Engineer: The target is a bacterial phospholipase D: MTDEVLISPRATARLVVTMPPAPSRLADALAADIASDYVTLTPTTDAFRHLALLARQRFTVMIPYMDRIGADWATELFETTQAIERILVIRDASQISGCGEAGRRLERATTRIIDYGGAGLTQEAFHAKIVLADGVAAYVGSANLLRRSKLANLECGILVEGPAVHAVKILIDAVVNMAAGARAVPDI

The starting minibinder is: MAKWYKKFKKIVKKMNKAKSAAEYIDGMEELFDLFYFNRGNKKARKLQLAVLKAINELAEDASLEEMLKAVKKIKKLGEEIYENS

Modelled complex:
Amino acid sequence: MTDEVLISPRATARLVVTMPPAPSRLADALAADIASDYVTLTPTTDAFRHLALLARQRFTVMIPYMDRIGADWATELFETTQAIERILVIRDASQISGCGEAGRRLERATTRIIDYGGAGLTQEAFHAKIVLADGVAAYVGSANLLRRSKLANLECGILVEGPAVHAVKILIDAVVNMAAGARAVPDI
Amino acid sequence: MAKWYKKFKKIVKKMNKAKSAAEYIDGMEELFDLFYFNRGNKKARKLQLAVLKAINELAEDASLEEMLKAVKKIKKLGEEIYENS
Repeated sequence: MTDEVLISPRATARLVVTMPPAPSRLADALAADIASDYVTLTPTTDAFRHLALLARQRFTVMIPYMDRIGADWATELFETTQAIERILVIRDASQISGCGEAGRRLERATTRIIDYGGAGLTQEAFHAKIVLADGVAAYVGSANLLRRSKLANLECGILVEGPAVHAVKILIDAVVNMAAGARAVPDI
Repeated sequence: MAKWYKKFKKIVKKMNKAKSAAEYIDGMEELFDLFYFNRGNKKARKLQLAVLKAINELAEDASLEEMLKAVKKIKKLGEEIYENS
């Protein structure tokens, strides 16, 4: 069963979770199944830190909701990464201002903050939660930069590596380019 | 009374009855959405900033009781910024 000579292909996608805190009926039920299935679950915090450490050129966090605890969490990621560009895409930059000093620390840790609700994007909203390391690895899932996504809720996502990440990069690049273009339009 | 403020009061009333941290946080996300879609209104923007400060004063390990105290503060902020200005 273990160590078959025929090989195990490298996984290109892994399940990422935030588990509800104990006591949890779901965690108990899942523990029984995990032992029999040899499945490894990656904590959300570990997935985000992995991506921050992996990025070398651009580390992008695109997440719509933020509170003070989420701002501290994002700052830790942006201070951890070696990436030259450190981009936060948030739906409403007032959420950063509302975090006070934690928001100011986050601003200092990034090279660019994109306010999705800005002039060129005022009629649209996003609910995507994406963390992208260059074009090589990404998280796509349910976790926000909130206390509950770190600590309290079941959150699920996929950590993706390899060619599939290219589509994620295209999406992120489009968002970044739209924000830049919106500022250039004179008759707004 | 503006429609957005009627919605604000309804959301806050529901949050004041929260029986868990999850119900409090669901209401908090409803407030985030409300303020986002009304961000062109100056009173809504002013109220949003005050509400965010109240939410962000809670500790990471805040109890439901502390969350409910924050909800009462949020209700009072609505009264001060919208009703009494």

Where do they meet?

Analyst: The binder's second helix lies along target Tyr65, Arg91, Leu146 and Arg148. Its third helix crosses target Asp92, Ser94 and Gly98, and the following loop reaches target Arg68 and Arg147. All structures and binding effects here are model predictions, and experiments might disagree.

Engineer: With that binder as the template, rate p.Arg39His: helps, hurts or neutral?

Analyst: It hurts predicted binding badly. Binder Arg39, in the loop between those helices, hydrogen-bonds to the backbone of target Gly117. Histidine probably cannot reach that far, and no reliable pose emerges. The template stays.

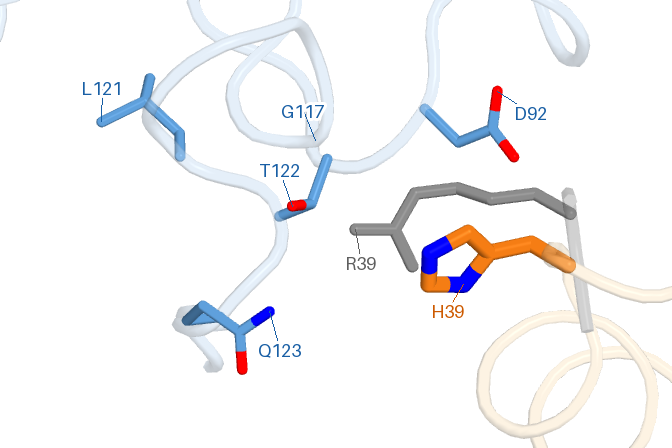
Binder p.Arg39His near target Gly117 and Thr122, with the old side chain gray, the new one orange and target residues blue. The close-ups each come from a single predicted structure, whose polar contacts are dashed; only those that persist from model to model count as bonds in the text.

Engineer: What does p.Tyr36His+p.Leu52Gln do to affinity?

Analyst: It sharply reduces predicted affinity, leaving the placement uncertain. Binder Tyr36, on the second helix, rests against target Arg91, Asp92, Gly117 and Ala125 and hydrogen-bonds to the Glu124 backbone. Binder Leu52, on the third, covers target Gly98. Both replacements offer less nonpolar surface, so either could be responsible.

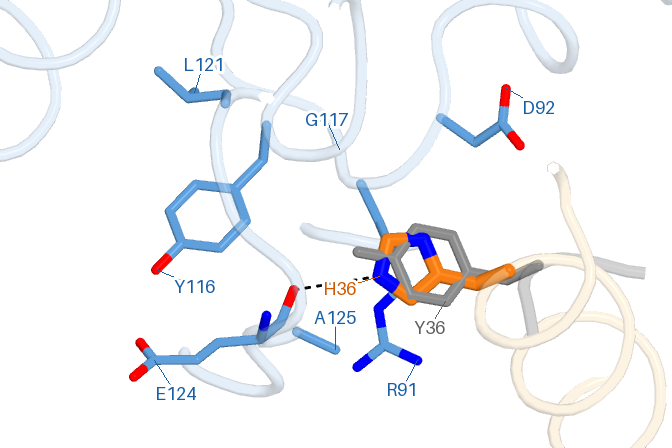
Binder p.Tyr36His near target Arg91, Asp92, Glu124 and Ala125.

Engineer: I only have budget for variants that improve binding. Does p.Ile25Val+p.Phe32Tyr qualify?

Analyst: It qualifies; predicted binding goes up, and this becomes the template. On the binder's second helix, Val25 touches target Arg148 as isoleucine does. Tyr32 keeps phenylalanine's contact with target Tyr65, adds packing against Met66 and Gln95, and hydrogen-bonds to the Met66 backbone. The added hydroxyl is a plausible cause, though neither mutation is tested alone.

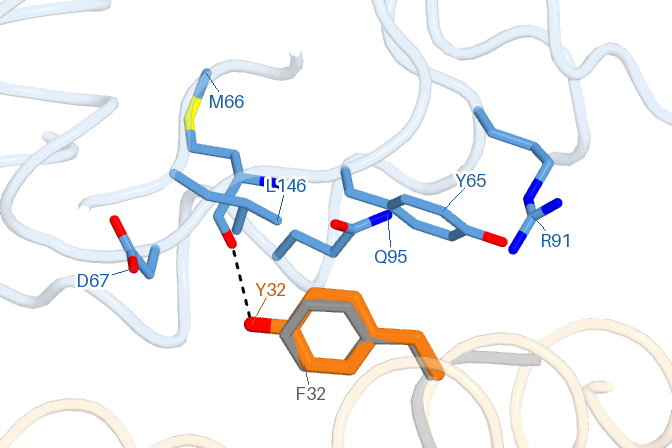
Binder p.Phe32Tyr near target Tyr65, Met66 and Gln95.

Engineer: Is p.Tyr36Asp+p.Arg45Glu bad news for binding?

Analyst: Yes, predicted binding suffers heavily, with no dependable pose. Binder position 36 loses its ring. Binder Arg45, on the third helix, forms a salt bridge with target Asp92 and a hydrogen bond with Ser94. Both new carboxylates could repel that aspartate, but their effects cannot be separated.

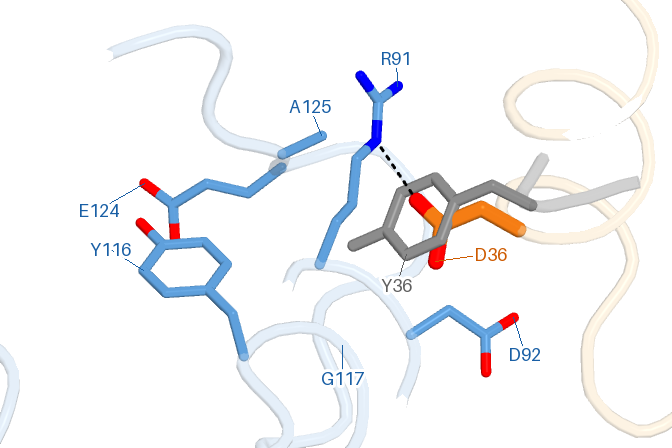
Binder p.Tyr36Asp near target Arg91, Asp92 and Glu124.

Engineer: Up, down or flat: binding after p.Gln48Leu+p.Leu52Gln+p.Leu58Ser?

Analyst: Far down in the prediction, and the binder has no clear placement. Leucine cannot reproduce the hydrogen bond from binder Gln48 to target Asp92, and the neighboring Gln52 puts a polar group by target Gly98. Binder Leu58 bonds to target Arg68 through its backbone, which serine could also do, so the first two mutations are likelier suspects.

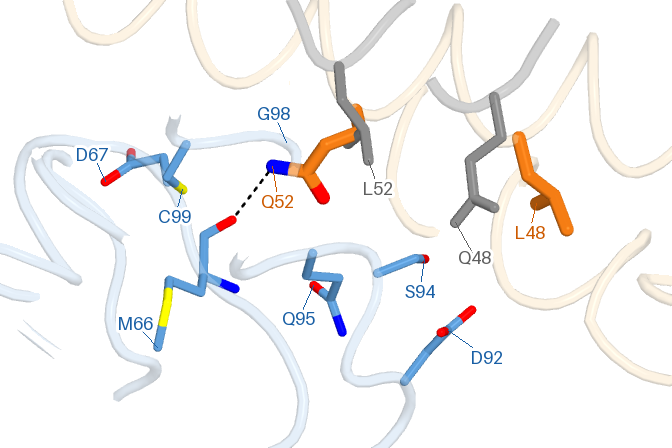
Binder p.Leu52Gln+p.Gln48Leu near target Asp92, Ser94 and Gly98.

Engineer: Does p.Glu29Met help, hurt or make no difference?

Analyst: It hurts greatly in the model. Binder Glu29, on the second helix, lies against target Tyr65 and Leu146 and forms a salt bridge with Arg148. Methionine removes the charge, but without a trustworthy pose, the cause of the drop remains open.

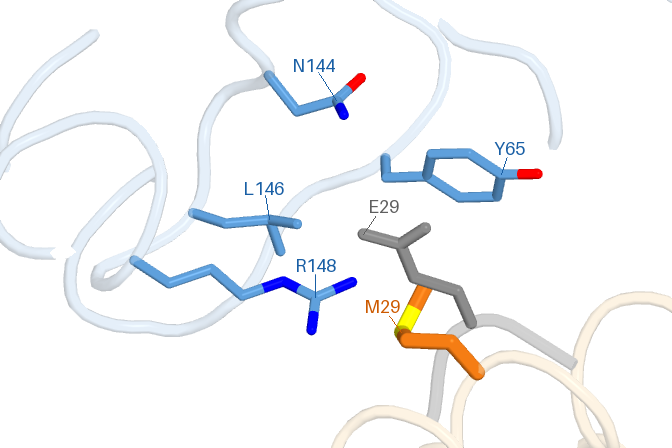
Binder p.Glu29Met near target Tyr65, Leu146 and Arg148.

Engineer: What does p.Asp26Glu do to affinity?

Analyst: It leaves predicted affinity about the same, so the template stays. Binder Asp26 pairs with target Arg148, while the longer glutamate finds no lasting partner. Binder Tyr36 picks up contact with target Asp92. Either that compensates, or this salt bridge contributes little.

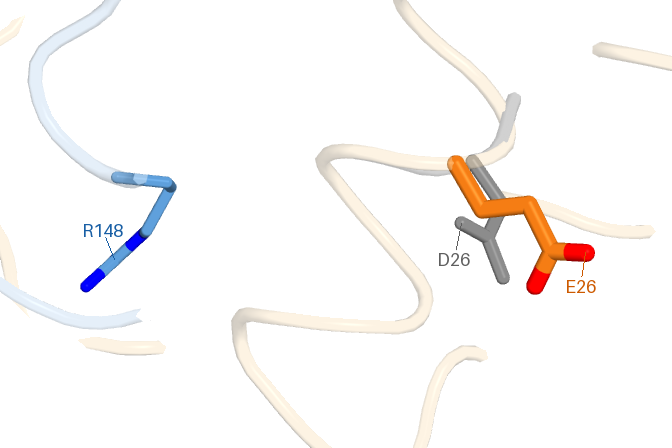
Binder p.Asp26Glu near target Arg148.

Engineer: Does p.Ala22Arg earn a place in my budget?

Analyst: It doesn't; predicted binding goes down. Binder Ala22, early in the second helix, just brushes target Arg148, whereas arginine makes no stable contact. Binder Met28 loses its packing against target Leu146, although Tyr36 again gains target Asp92. Repulsion between the arginines may nudge the helix.

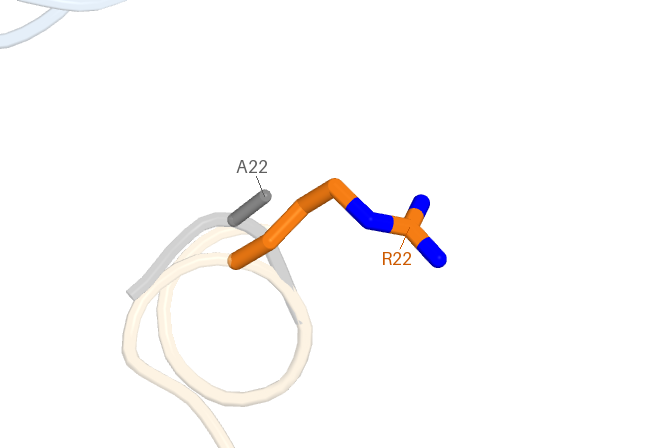
Binder p.Ala22Arg, with no target residue close enough to be drawn.

Engineer: Does p.Glu29Gln spell trouble for binding?

Analyst: No, good news: predicted binding rises, and this is the new template. Binder Gln29 gives up the salt bridge to target Arg148 and only grazes Tyr65, Asn144 and Leu146. Binder Tyr36 gains target Asp92, but it also does so in variants that fail to improve. The contacts don't explain the gain, though they suggest that a lost charge alone cannot explain the methionine result.

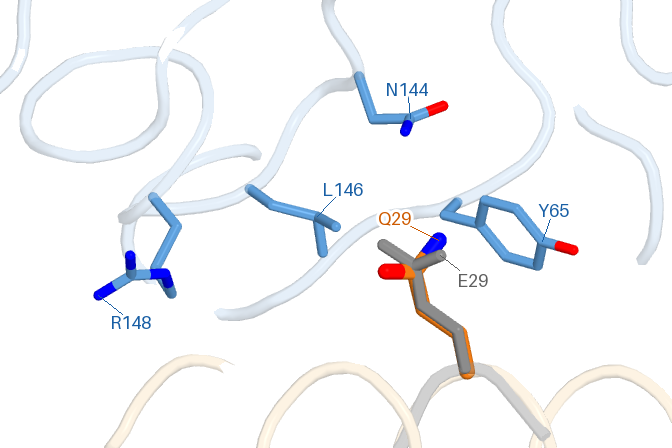
Binder p.Glu29Gln near target Tyr65, Asn144, Leu146 and Arg148.

Engineer: Up, down or flat after p.Gln29Ile+p.Arg39Tyr?

Analyst: Steeply down, the model predicts, with no settled pose. In this template, binder Arg39 hydrogen-bonds to the backbones of target Gly117 and Thr122, which a rigid tyrosine would struggle to imitate. Branched isoleucine at binder position 29 may also fit poorly.

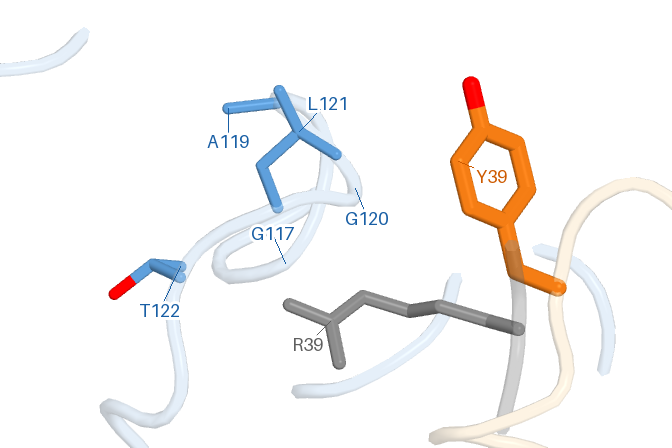
Binder p.Arg39Tyr, laid onto the earlier design's pose, near target Gly117 and Thr122.

Engineer: How would you rate p.Asp33Glu+p.Arg39Gly+p.Lys53Arg?

Analyst: It hurts severely in the prediction, and no convincing complex forms. Binder Asp33, on the second helix, hydrogen-bonds to target Tyr65 and pairs with Arg91, a geometry that a longer acid may upset. Glycine removes binder Arg39's side chain altogether. Binder Lys53 only skims target Gly98. No single mutation can be blamed.

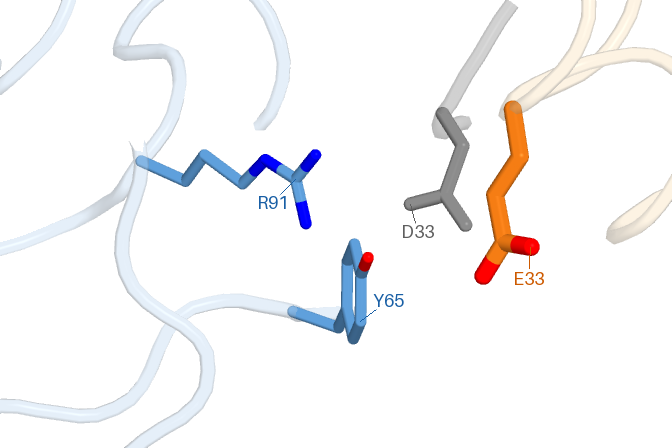
Binder p.Asp33Glu near target Tyr65 and Arg91.

Engineer: What happens to affinity with p.Leu52Asn?

Analyst: Predicted affinity falls a long way, and the pose becomes unreliable. This isolates binder position 52. Target Gly98 has no side chain, leaving a shallow patch that leucine can cover and a shorter, polar asparagine probably cannot. That also fits both variants carrying glutamine here.

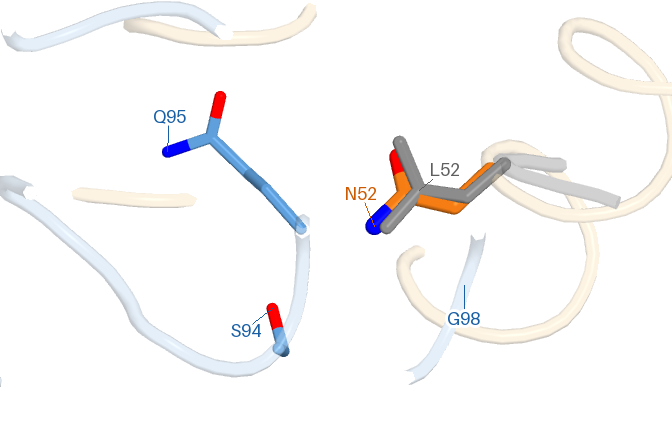
Binder p.Leu52Asn near target Ser94, Gln95 and Gly98.

Engineer: If I pay only for better binding, does p.Arg45Lys qualify?

Analyst: It doesn't; modelled binding goes down. Binder Lys45 keeps both the salt bridge to target Asp92 and the hydrogen bond to Ser94, so the contacts offer no explanation. Arginine's broad, flat head may simply hold them with better geometry.

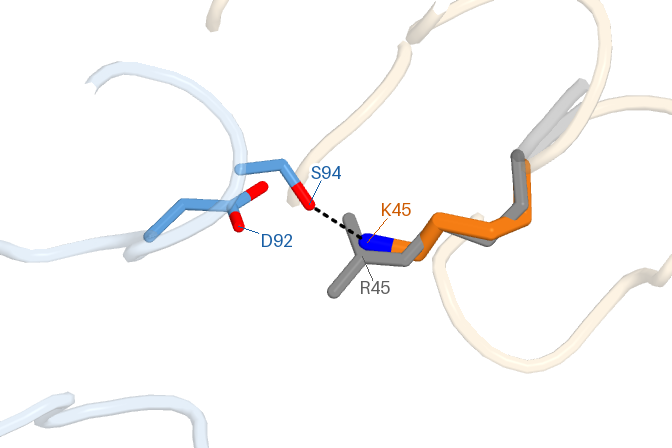
Binder p.Arg45Lys near target Asp92 and Ser94.

Engineer: Is p.Gln29Met+p.Leu52Asn bad news?

Analyst: Yes, predicted binding suffers greatly, although a pose survives. Binder Met29 settles against target Tyr65 and Leu146, and binder Gln48 gains a hydrogen bond to target Ser94. Binder Asn52, however, makes only glancing contact with target Ser94, Gln95 and Gly98. Given its effect alone, asparagine could account for the drop.

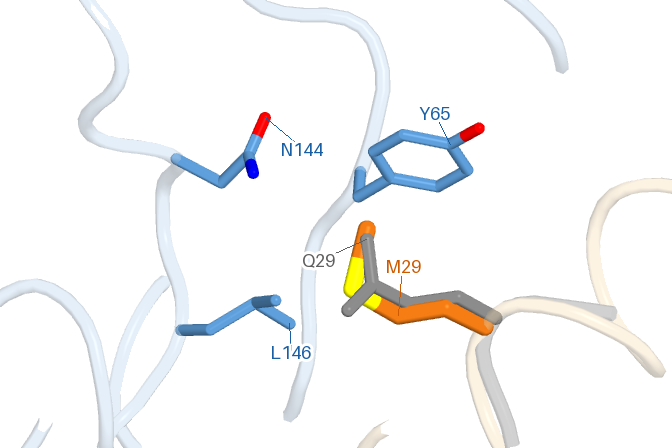
Binder p.Gln29Met near target Tyr65, Asn144 and Leu146.

Engineer: Which way does binding go after p.Ala21Leu+p.Tyr32Gln+p.Asn56Ser: up, down or flat?

Analyst: Far down in the model, with no credible placement. Binder Ala21 has no regular target partner, but position 32 loses the ring that meets target Tyr65 and Gln95. Binder Asn56, ending the third helix, hydrogen-bonds to the backbones of target Arg68 and Gly98, which serine may be too short to span. Any of the changes could contribute.

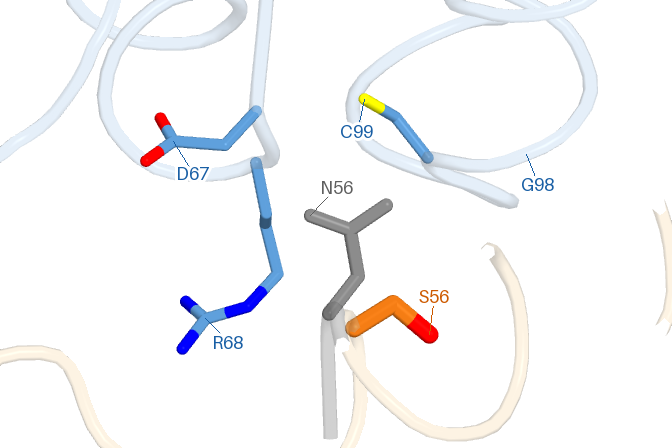
Binder p.Asn56Ser, laid onto the earlier design's pose, near target Arg68, Gly98 and Cys99.

Engineer: Rate p.Arg39Ile: helpful, harmful or neutral?

Analyst: Very harmful to predicted binding, and the pose is again doubtful. Isoleucine's side chain cannot hydrogen-bond to target Gly117 or Thr122. Together with the other replacements of binder Arg39, this suggests that the target loop needs a long hydrogen-bond donor.

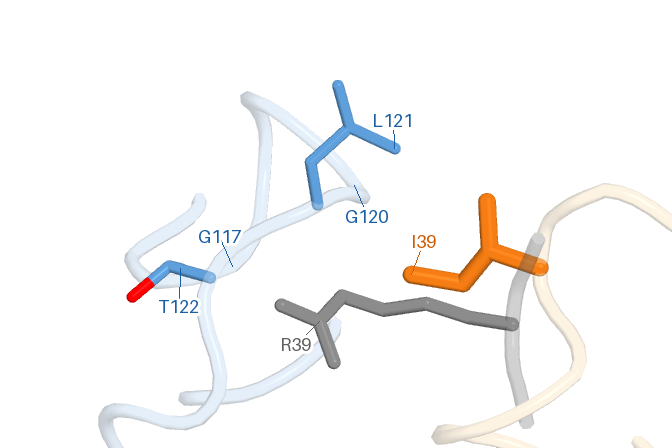
Binder p.Arg39Ile, laid onto the earlier design's pose, near target Gly117 and Thr122.

Engineer: What does p.Ala22Ser+p.Met28Gln+p.Gln29Met do to affinity?

Analyst: It raises predicted affinity and becomes the template. Binder Met29 packs against target Tyr65 and Leu146, which glutamine only grazes. Binder Ser22 still brushes target Arg148, binder Gln28 lightly meets target Asp67 and Leu146, and binder Arg39 loses its bond to target Thr122. Met29 fares badly without the changes at 22 and 28, so the benefit seems to depend on the combination.

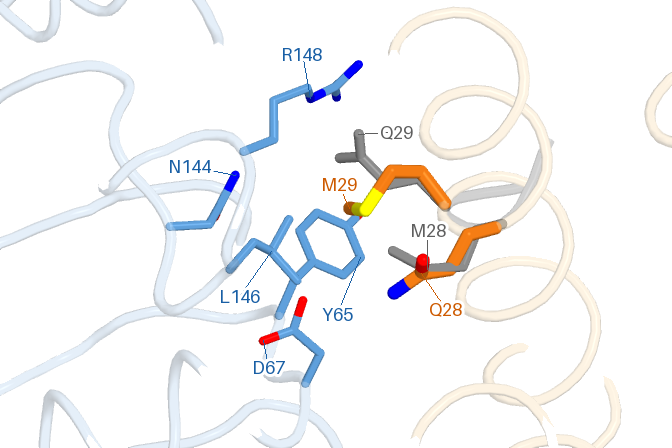
Binder p.Gln29Met+p.Met28Gln near target Tyr65, Asp67, Leu146 and Arg148.

Engineer: Which design is best overall?

Analyst: That last variant, which carries p.Ala22Ser+p.Ile25Val+p.Met28Gln+p.Glu29Met+p.Phe32Tyr relative to the start. It is predicted to bind far better, with a confidently modelled interface.

Its sequence is: MAKWYKKFKKIVKKMNKAKSASEYVDGQMELYDLFYFNRGNKKARKLQLAVLKAINELAEDASLEEMLKAVKKIKKLGEEIYENS

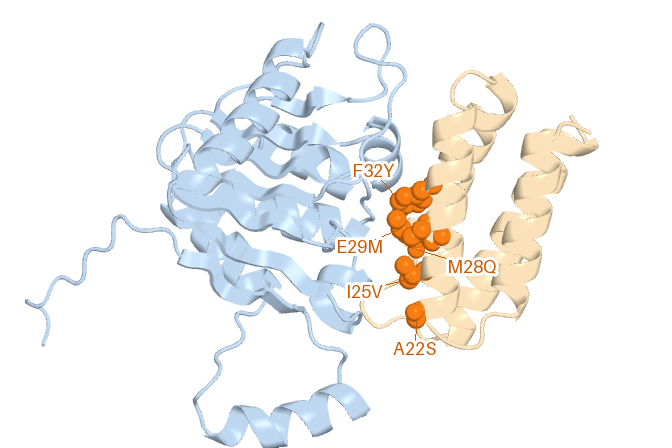
The final complex, with the target pale blue, the binder pale orange and side chains that differ from the start as orange spheres.

Engineer: So what does this target want from a binder?

Analyst: The predictions favor keeping binder Arg39 to reach the target's Gly117 backbone, Arg45 to meet target Asp92 and Ser94, and nonpolar Leu52 to cover target Gly98. Single mutations support each of these.

They also favor binder tyrosines at 32 and 36, combining ring packing with hydrogen bonds to the backbones of target Met66 and Glu124. Binder Asp33, Gln48 and Asn56 supply polar contacts to target Arg91, Asp92 and Arg68, respectively. The evidence for this group comes only from combined mutations.

The room for improvement appears to lie along the binder's second helix. Position 29, facing target Tyr65 and Leu146, needs no charge: glutamine suits it, as does methionine alongside Ser22 and Gln28. The predictions argue against arginine at binder position 22, replacing Arg39, lysine at 45, polar residues at 52 and, more tentatively, new acids near target Asp92.